# Mutating a nanobody against ribosomal protein bL21

Our target is the bacterial large ribosomal subunit protein bL21.

Here is its sequence: MYIVFEKDGFQYVADKGDVLKLQKIDVPEGEKIIIDKVLLLKDNDNVEIGKPYIEGVKLEAEVVEHGHDPTIIVYKYKRRKNYRRKKGHRQLYTRVKITNVLREE

And here is the starting nanobody, numbered sequentially like the target: EVQLVESGGGQVETGGSLRLSCQASGSTSSILIMAWFRQRPGKEREFVATILIRLGETTYGSSVKGRFTISRDNAKSTVYLQMNSLKPEDTAVYYCYAVLRGSYSWGQGTQVTVSS

In silico complex, binder last:
């Protein structure tokens, strides 16, 4: 099942059961979240598209892990660590697994 | 608000090609998804293709996959549908559709006729 959803202003593409990186979410690993802004669902020829979001549809996802993207650090100052400028920004992320598509009456 | 204007429809022989355009105007920076739908004679409107405006990801209806290609030109606020290997069953009015943050919009449609 092909899914497009929005979370915290970002769009994501996934299949049910996929694990993907989202912006950091303050929910413990192993707990579940609800994603309520679903833009598109496609299951073979059954397509639902939002107006702007699909009414009565939410995603259930399980928090798999929290982390951050790697930071490039030039390690040439072993005796004197002088790190005046960081290149890039450390992006905190939460990996979630899309477990269910929930439909309301 | 966004207005959508389709163009490029017409008559073509079986096996031929057409390219449809959908030009958006207005608050075009708020568009999240552009899509093509079609309505065949006596049938309900059906899905053809989508493109995610930021990500560029595309998806297609099974009856057109491999024959149709959706693409975009963000500088012109335009989405295209390249239709190859056309069949009589592709005869329909083709509609452009946009999902925006907080709203949606339909175009007026353009007729495509594929002759035997």
């Amino acid at each position: 099942m092909y899914i497009v959803f929005e979370k915290d202003g970002f769009q994501y593409v996934a299949d049910k059961g996929d694990v993907l990186k989202l912006q950091k979410i303050d929910v413990p690993e192993g707990e579940k979240i609800i994603i309520d802004k679903v833009l598109l669902l496609k299951d073979n020829d059954n397509v639902e598209i939002g107006k702007p979001y699909i009414e009565g549809v939410k995603l259930e996802a399980e928090v798999v892990e929290h982390g951050h993207d790697p930071t490039i650090i030039v390690y040439k100052y072993k005796r004197r660590k002088n790190y005046r400028r960081k290149k890039g920004h450390r992006q905190l992320y939460t990996r979630v697994k899309i477990t269910n598509v929930l439909r309301e009456e | 608000e966004v207005q959508l204007v389709e163009s490029g429809g017409g008559q073509v022989e079986t096996g031929g090609s057409l390219r449809l355009s959908c030009q958006a105007s207005g608050s075009t920076s708020s568009i999240l998804i552009m899509a093509w739908f079609r309505q065949r004679p006596g049938k309900e409107r059906e899905f053809v293709a989508t493109i995610l405006i930021r990500l560029g990801e595309t998806t297609y209806g099974s009856s057109v996959k491999g024959r149709f290609t959706i693409s975009r030109d963000n500088a012109k606020s335009t989405v295209y549908l390249q239709m190859n290997s056309l069949k009589p069953e592709d005869t329909a009015v083709y509609y452009c559709y946009a999902v925006l943050r907080g709203s949606y919009s339909w175009g007026q449609g353009t007729q495509v006729t594929v002759s035997s």

Every structure and every effect on binding here is computed by a model rather than measured.

## 1. Glu57Met

We begin in the binder's CDR2 with Glu57Met, which is predicted to harm binding. The glutamate rests against target Val13, whereas methionine turns to target Tyr2. Binder Thr59 loses its own contact with that tyrosine, and binder Ser62 loses its backbone hydrogen bond to target Asp45, so the disturbance seems to spread. We keep the glutamate.

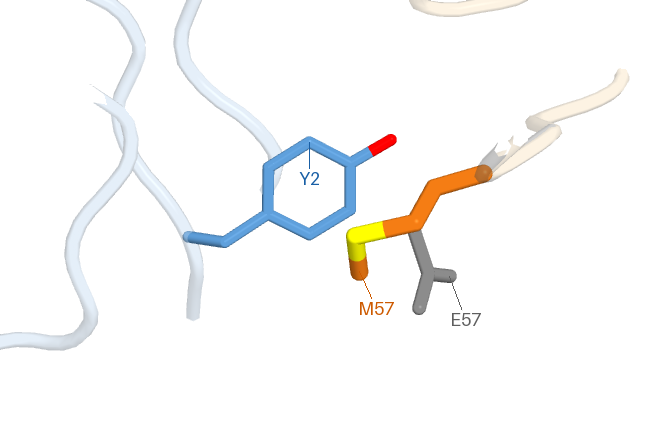
Glu57Met beside target Tyr2, with the old binder laid onto the new pose, the old side chain gray, the new one orange and the target blue. Here and below, any dashes link polar atoms that lie close in one sampled model; only those that persist from model to model count as bonds in the text.

## 2. Leu100Ser

Binding-wise, the Leu100Ser variant is predicted to be improved. This CDR3 residue only grazes target Pro52, before and after, so the contacts don't explain the gain. Perhaps a small polar side chain suits a spot where leucine has little to bury itself against. We carry Ser100 forward.

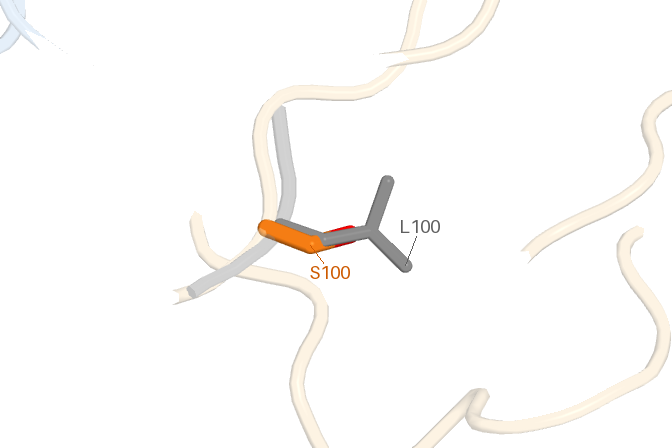
Leu100Ser, with no target residue near enough to draw.

## 3. Ser103Gly

Relative to the best design so far, Ser103Gly makes the nanobody a far poorer binder in the model. A faint contact shifts from target Pro52 to Lys51, while binder Leu32 and Val99 lose target Leu39 and Ile49, respectively. Glycine may leave CDR3 too loose, and we keep the serine.

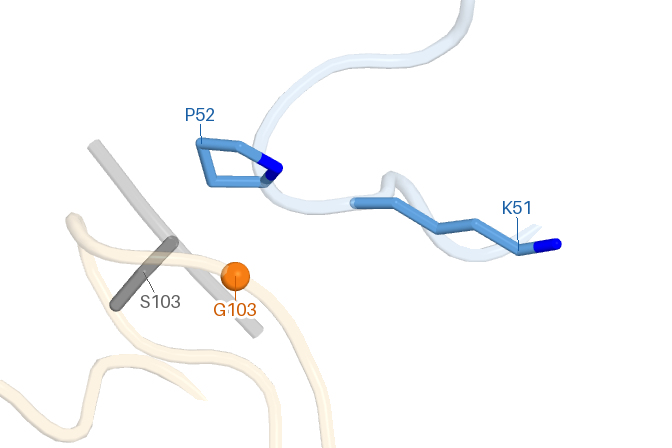
Ser103Gly with target Lys51 and Pro52.

## 4. Arg101Lys

Benchmarked against the best design so far, the Arg101Lys variant ranks about equally for predicted binding. Notice that this CDR3 arginine forms a salt bridge with target Glu6, while lysine finds no lasting partner. The bridge apparently contributes little, though with nothing gained, arginine stays.

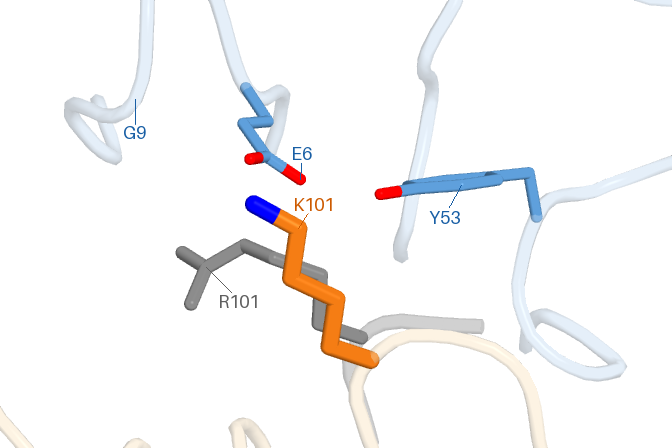
Arg101Lys with target Glu6, Gly9 and Tyr53.

## 5. Thr50Tyr

According to the prediction, the Thr50Tyr variant binds far worse. The CDR2 threonine just brushes target Leu40 and Ile49; tyrosine presses against both, and against target Val47 too. But binder Thr59 loses target Tyr2, and binder Val99 loses target Ile49. The large ring probably makes its contacts at its neighbours' expense, and we drop it.

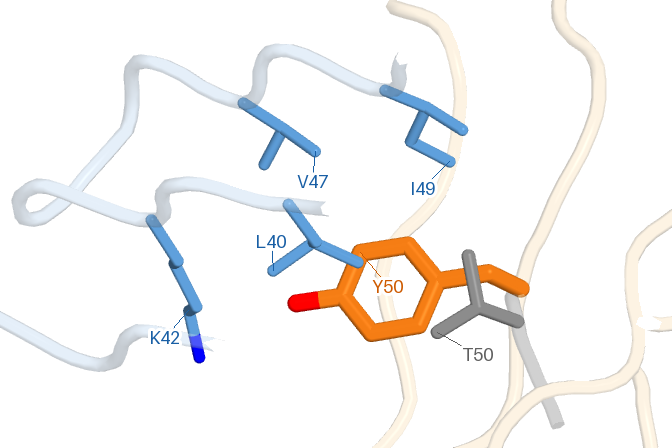
Thr50Tyr among target Leu40, Lys42, Val47 and Ile49.

## 6. Ser103Met

With Ser103Met, the binder is expected to hold the target far less firmly. Both side chains merely skim target Pro52, and the contacts offer no explanation. Since glycine fails here too, CDR3 may depend on serine's particular size and polarity for its shape. Serine remains.

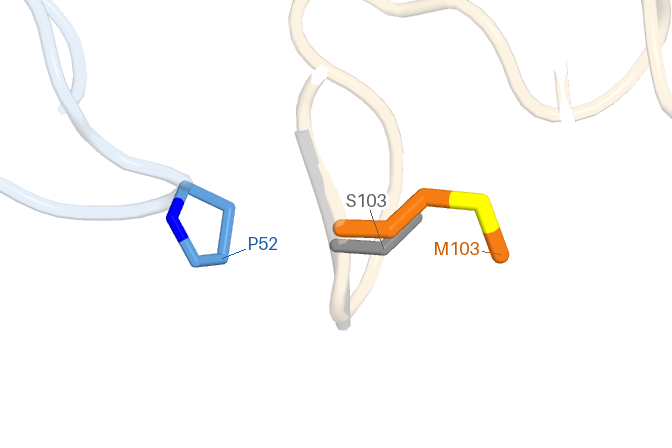
Ser103Met next to target Pro52.

## 7. Tyr97Asn

For predicted binding, Tyr97Asn is very harmful. At the base of CDR3, the tyrosine does two jobs: it lies against target Ile49 and hydrogen-bonds to the backbone of target Gly50. With asparagine, the model cannot place the binder reliably. Asparagine is presumably too short to do both jobs, so we keep tyrosine.

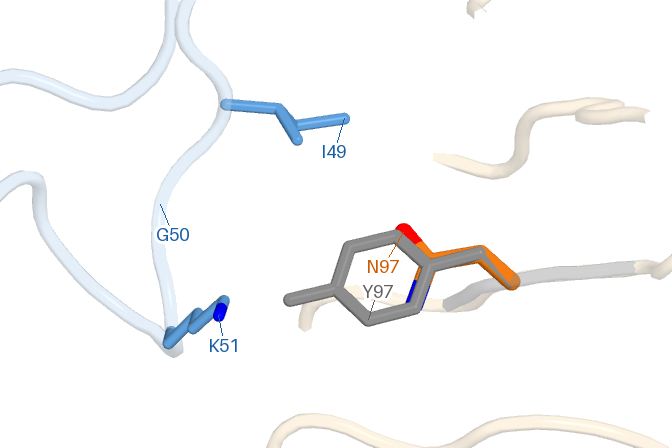
Tyr97Asn laid onto the earlier design's pose, with target Ile49, Gly50 and Lys51.

## 8. Thr59Val

The Thr59Val variant has impaired binding in the model. This CDR2 mutation swaps a hydroxyl for a methyl and preserves the contacts with target Tyr2 and Lys42. Elsewhere, target Ile49 gains binder Phe47 but loses binder Val99, and binder Ser62 trades its backbone hydrogen bond to target Asp45 for simple packing. The hydroxyl may help align these surfaces. Threonine stays.

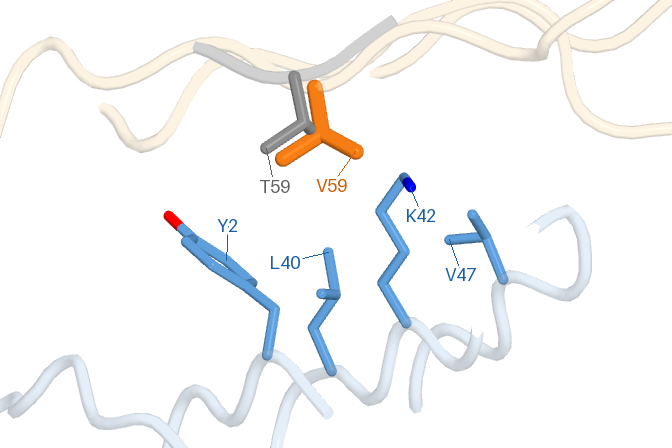
Thr59Val with target Tyr2, Leu40, Lys42 and Val47.

## 9. Tyr97Asp

Compared with the best design so far, Tyr97Asp gives a much poorer predicted binder. Aspartate keeps neither of tyrosine's contacts with target Ile49 and Gly50, and binder Leu32 comes away from target Leu39. A short, charged side chain is probably a poor match for the nonpolar isoleucine. We set it aside.

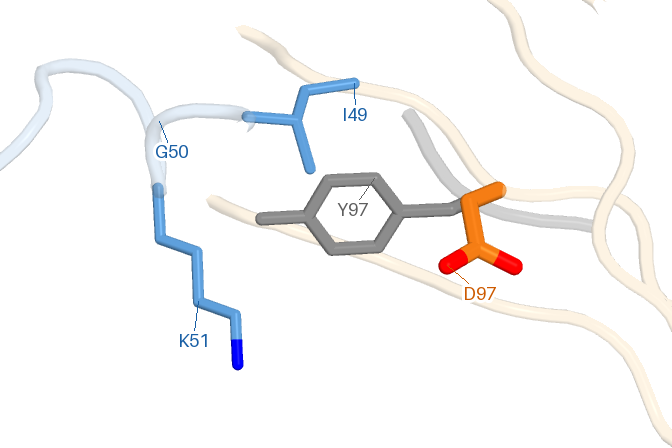
Tyr97Asp with target Ile49, Gly50 and Lys51.

## 10. Ile33Arg

Moving to CDR1, the Ile33Arg variant ranks far below the best design so far for computed binding. Isoleucine meets target Leu39, one hydrophobic side chain against another. Arginine leaves us without a trustworthy pose, plausibly because this patch cannot accommodate its length and charge. We keep isoleucine.

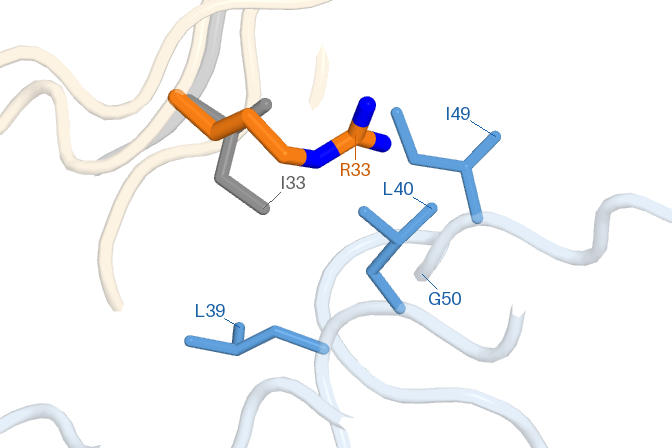
Ile33Arg laid onto the earlier design's pose, with target Leu39, Leu40, Ile49 and Gly50.

## 11. Leu52Glu

The prediction has the Leu52Glu variant binding far worse. This CDR2 leucine covers target Val4, and with glutamate the binder's placement becomes uncertain. The likely reason is that burying a carboxylate against valine strips away its water and offers nothing in return. Leucine stays.

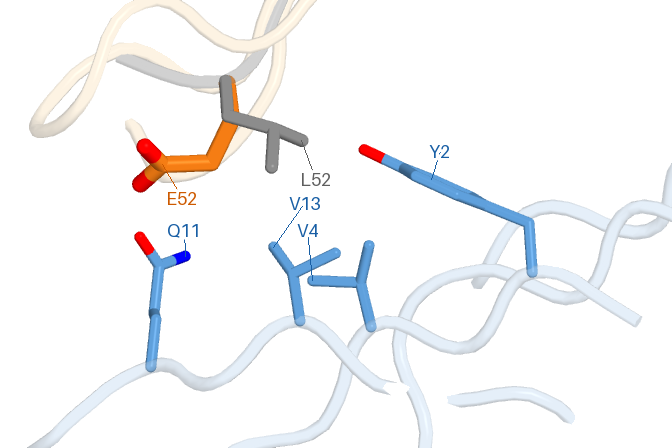
Leu52Glu laid onto the earlier design's pose, with target Tyr2, Val4, Gln11 and Val13.

## 12. Gly102Pro

With Gly102Pro, the binder is predicted to hold the target more firmly. Like glycine, proline hardly reaches target Pro52. However, binder Val99 now meets target Gly50, and binder Leu55 regains its starting contact with target Gln11. Proline restricts the backbone, so it may steady CDR3 in a useful shape. We carry Pro102 forward alongside Ser100.

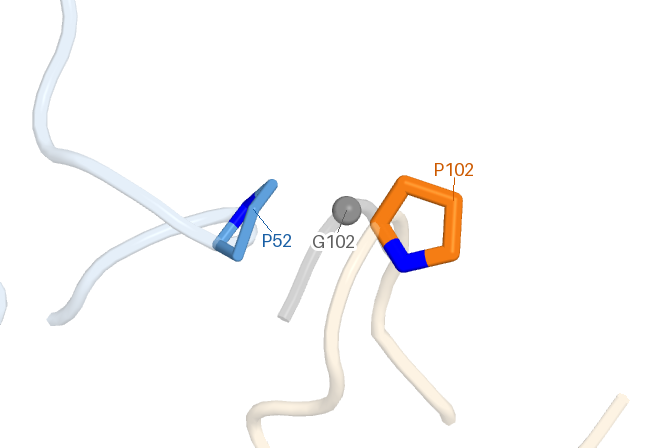
Gly102Pro beside target Pro52.

## 13. Thr50Lys

For binding to the target, Thr50Lys is predicted to be very damaging. Threonine sits lightly by target Leu40 and Ile49, and lysine yields no dependable pose. Taken with the tyrosine result, this suggests a space too tight for large side chains, where charge may be a further burden. We keep threonine.

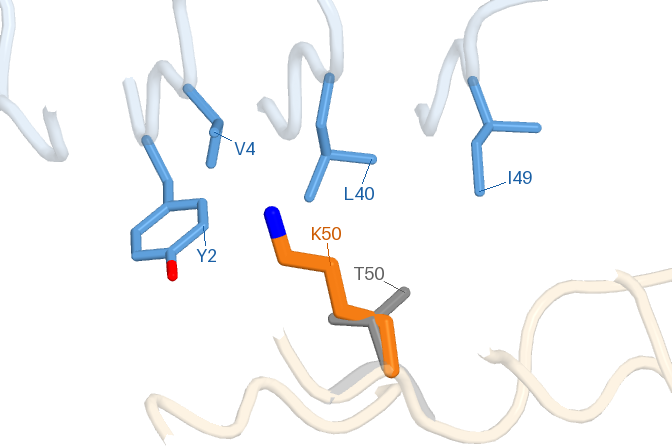
Thr50Lys laid onto the earlier design's pose, with target Tyr2, Val4, Leu40 and Ile49.

## 14. Tyr104His

Binding-wise, the Tyr104His variant is essentially unchanged in the model. Either ring at this CDR3 position leans on target Lys51, so a flat surface may be all that contact needs. The best design so far keeps its tyrosine.

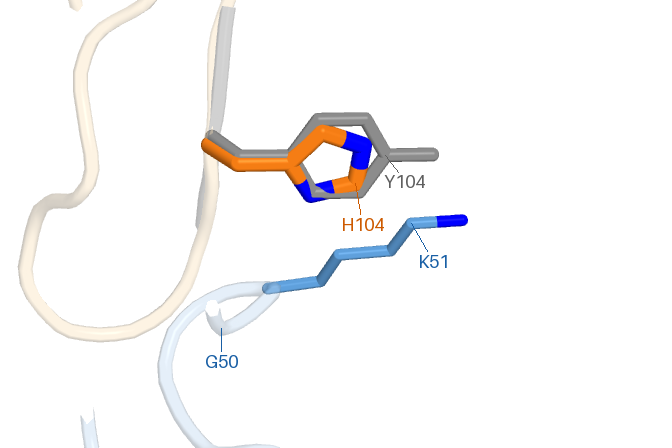
Tyr104His with target Gly50 and Lys51.

## 15. Glu57Tyr

Relative to the best design so far, Glu57Tyr makes a roughly equivalent binder, by prediction. Tyrosine preserves the contact with target Val13, which methionine gives up. So staying against that valine seems to matter more than carrying a negative charge. We continue with glutamate.

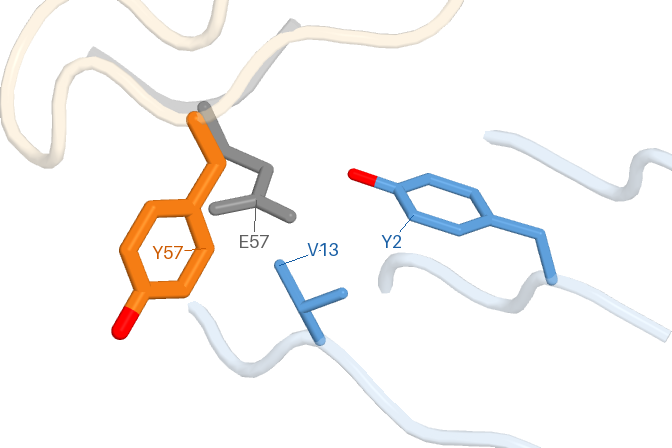
Glu57Tyr with target Tyr2 and Val13.

## 16. Tyr97Val

Benchmarked against the best design so far, the Tyr97Val variant ranks far lower for modelled binding. Valine loses tyrosine's hold on target Ile49 and Gly50, and binder Val99 also leaves that glycine. Binder Ile33 and Thr50 settle against target Leu40, evidently without compensating. Valine is nonpolar but probably lacks the reach, and we discard it.

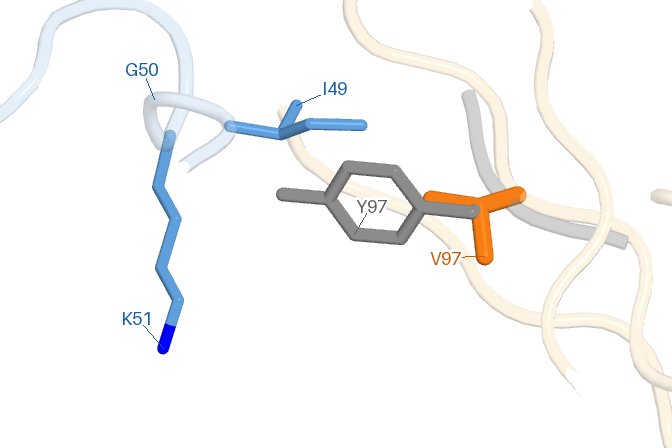
Tyr97Val with target Ile49, Gly50 and Lys51.

## 17. Tyr97Leu

According to the prediction, the Tyr97Leu variant binds far worse. Leucine only grazes target Ile49 and cannot supply the hydrogen bond. Binder Val99 loses target Ile49 and Gly50, binder Ile33 slides from target Leu39 to Leu40, and binder Thr50 joins it there. Hydrophobicity alone seems insufficient, so tyrosine stays.

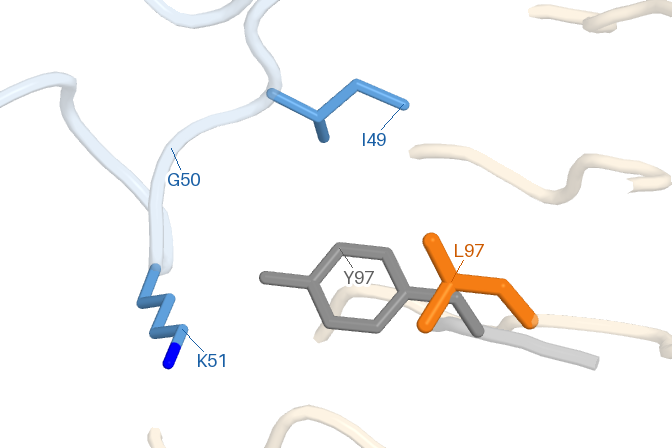
Tyr97Leu with target Ile49, Gly50 and Lys51.

## 18. Arg54Ser

With Arg54Ser, the binder is expected to grip the target more firmly. The CDR2 arginine makes only glancing contact with target Gly9 and Gln11, whereas serine hydrogen-bonds to that glutamine. Binder Leu52 also replaces binder Leu55 against it. A short polar side chain probably allows a closer fit, and we carry Ser54 forward.

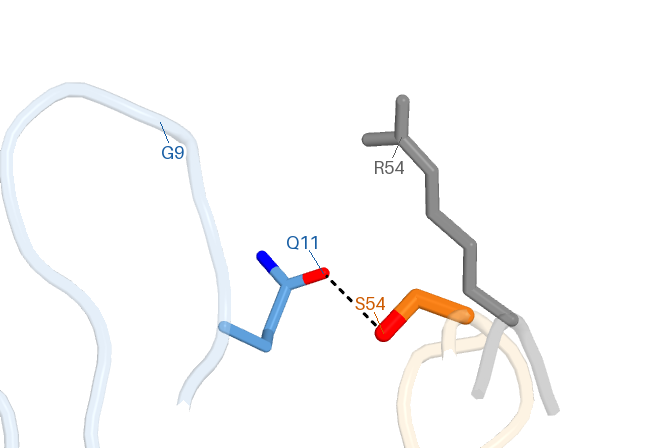
Arg54Ser with target Gly9 and Gln11.

## 19. Leu52Met

For predicted binding, Leu52Met is harmful. Methionine keeps leucine's contacts with target Val4 and Gln11 and adds target Val13, while binder Thr50 gains target Leu40. Yet binder Ser54 loses its hydrogen bond to target Gln11, which may outweigh the extra packing. We keep leucine.

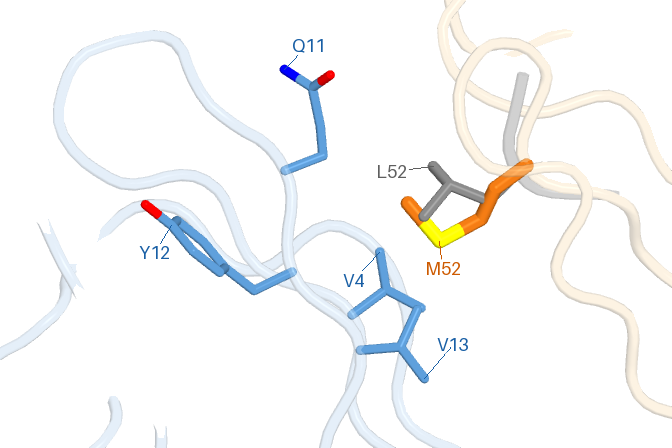
Leu52Met with target Val4, Gln11, Tyr12 and Val13.

## What bL21 wants from a binder

The best design overall combines Arg54Ser, Leu100Ser and Gly102Pro. It is predicted to bind far better than the starting nanobody, and its interface is modelled with confidence.

Here is its sequence: EVQLVESGGGQVETGGSLRLSCQASGSTSSILIMAWFRQRPGKEREFVATILISLGETTYGSSVKGRFTISRDNAKSTVYLQMNSLKPEDTAVYYCYAVSRPSYSWGQGTQVTVSS

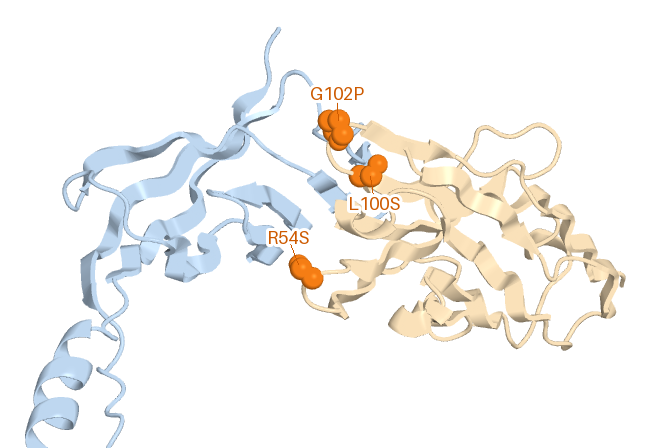
The whole final complex, with the target pale blue, the binder pale orange and the side chains that differ from the start as orange spheres.

So what do the predictions favor? First, they favor covering the target's hydrophobic strand residues with side chains that fit: binder Ile33 on target Leu39, binder Leu52 on target Val4, and binder Tyr97 on target Ile49. That tyrosine also bonds to the backbone of target Gly50, and no replacement we have seen comes close. The binder's framework adds Phe37 on target Ile49, Phe47 on target Lys42 and Val47, and hydrogen bonds from its Tyr60 and Ser62, though no variant tests these.

Second, they favor modest side chains around that core, where all the gains arise from positions that begin with little contact. That means serine at binder position 54 to bond with target Gln11, and Ser100 and Pro102 in CDR3, probably for loop shape. Ser103, Thr50 and Thr59 are best retained, while binder positions 57, 101 and 104 tolerate tyrosine, lysine and histidine, respectively.

Finally, the predictions argue against putting charge on the hydrophobic patches, bulk at binder position 50, or a smaller side chain at 97. And as Thr50Tyr and Leu52Met suggest, extra packing is a poor trade when it disturbs the contacts a binder already has.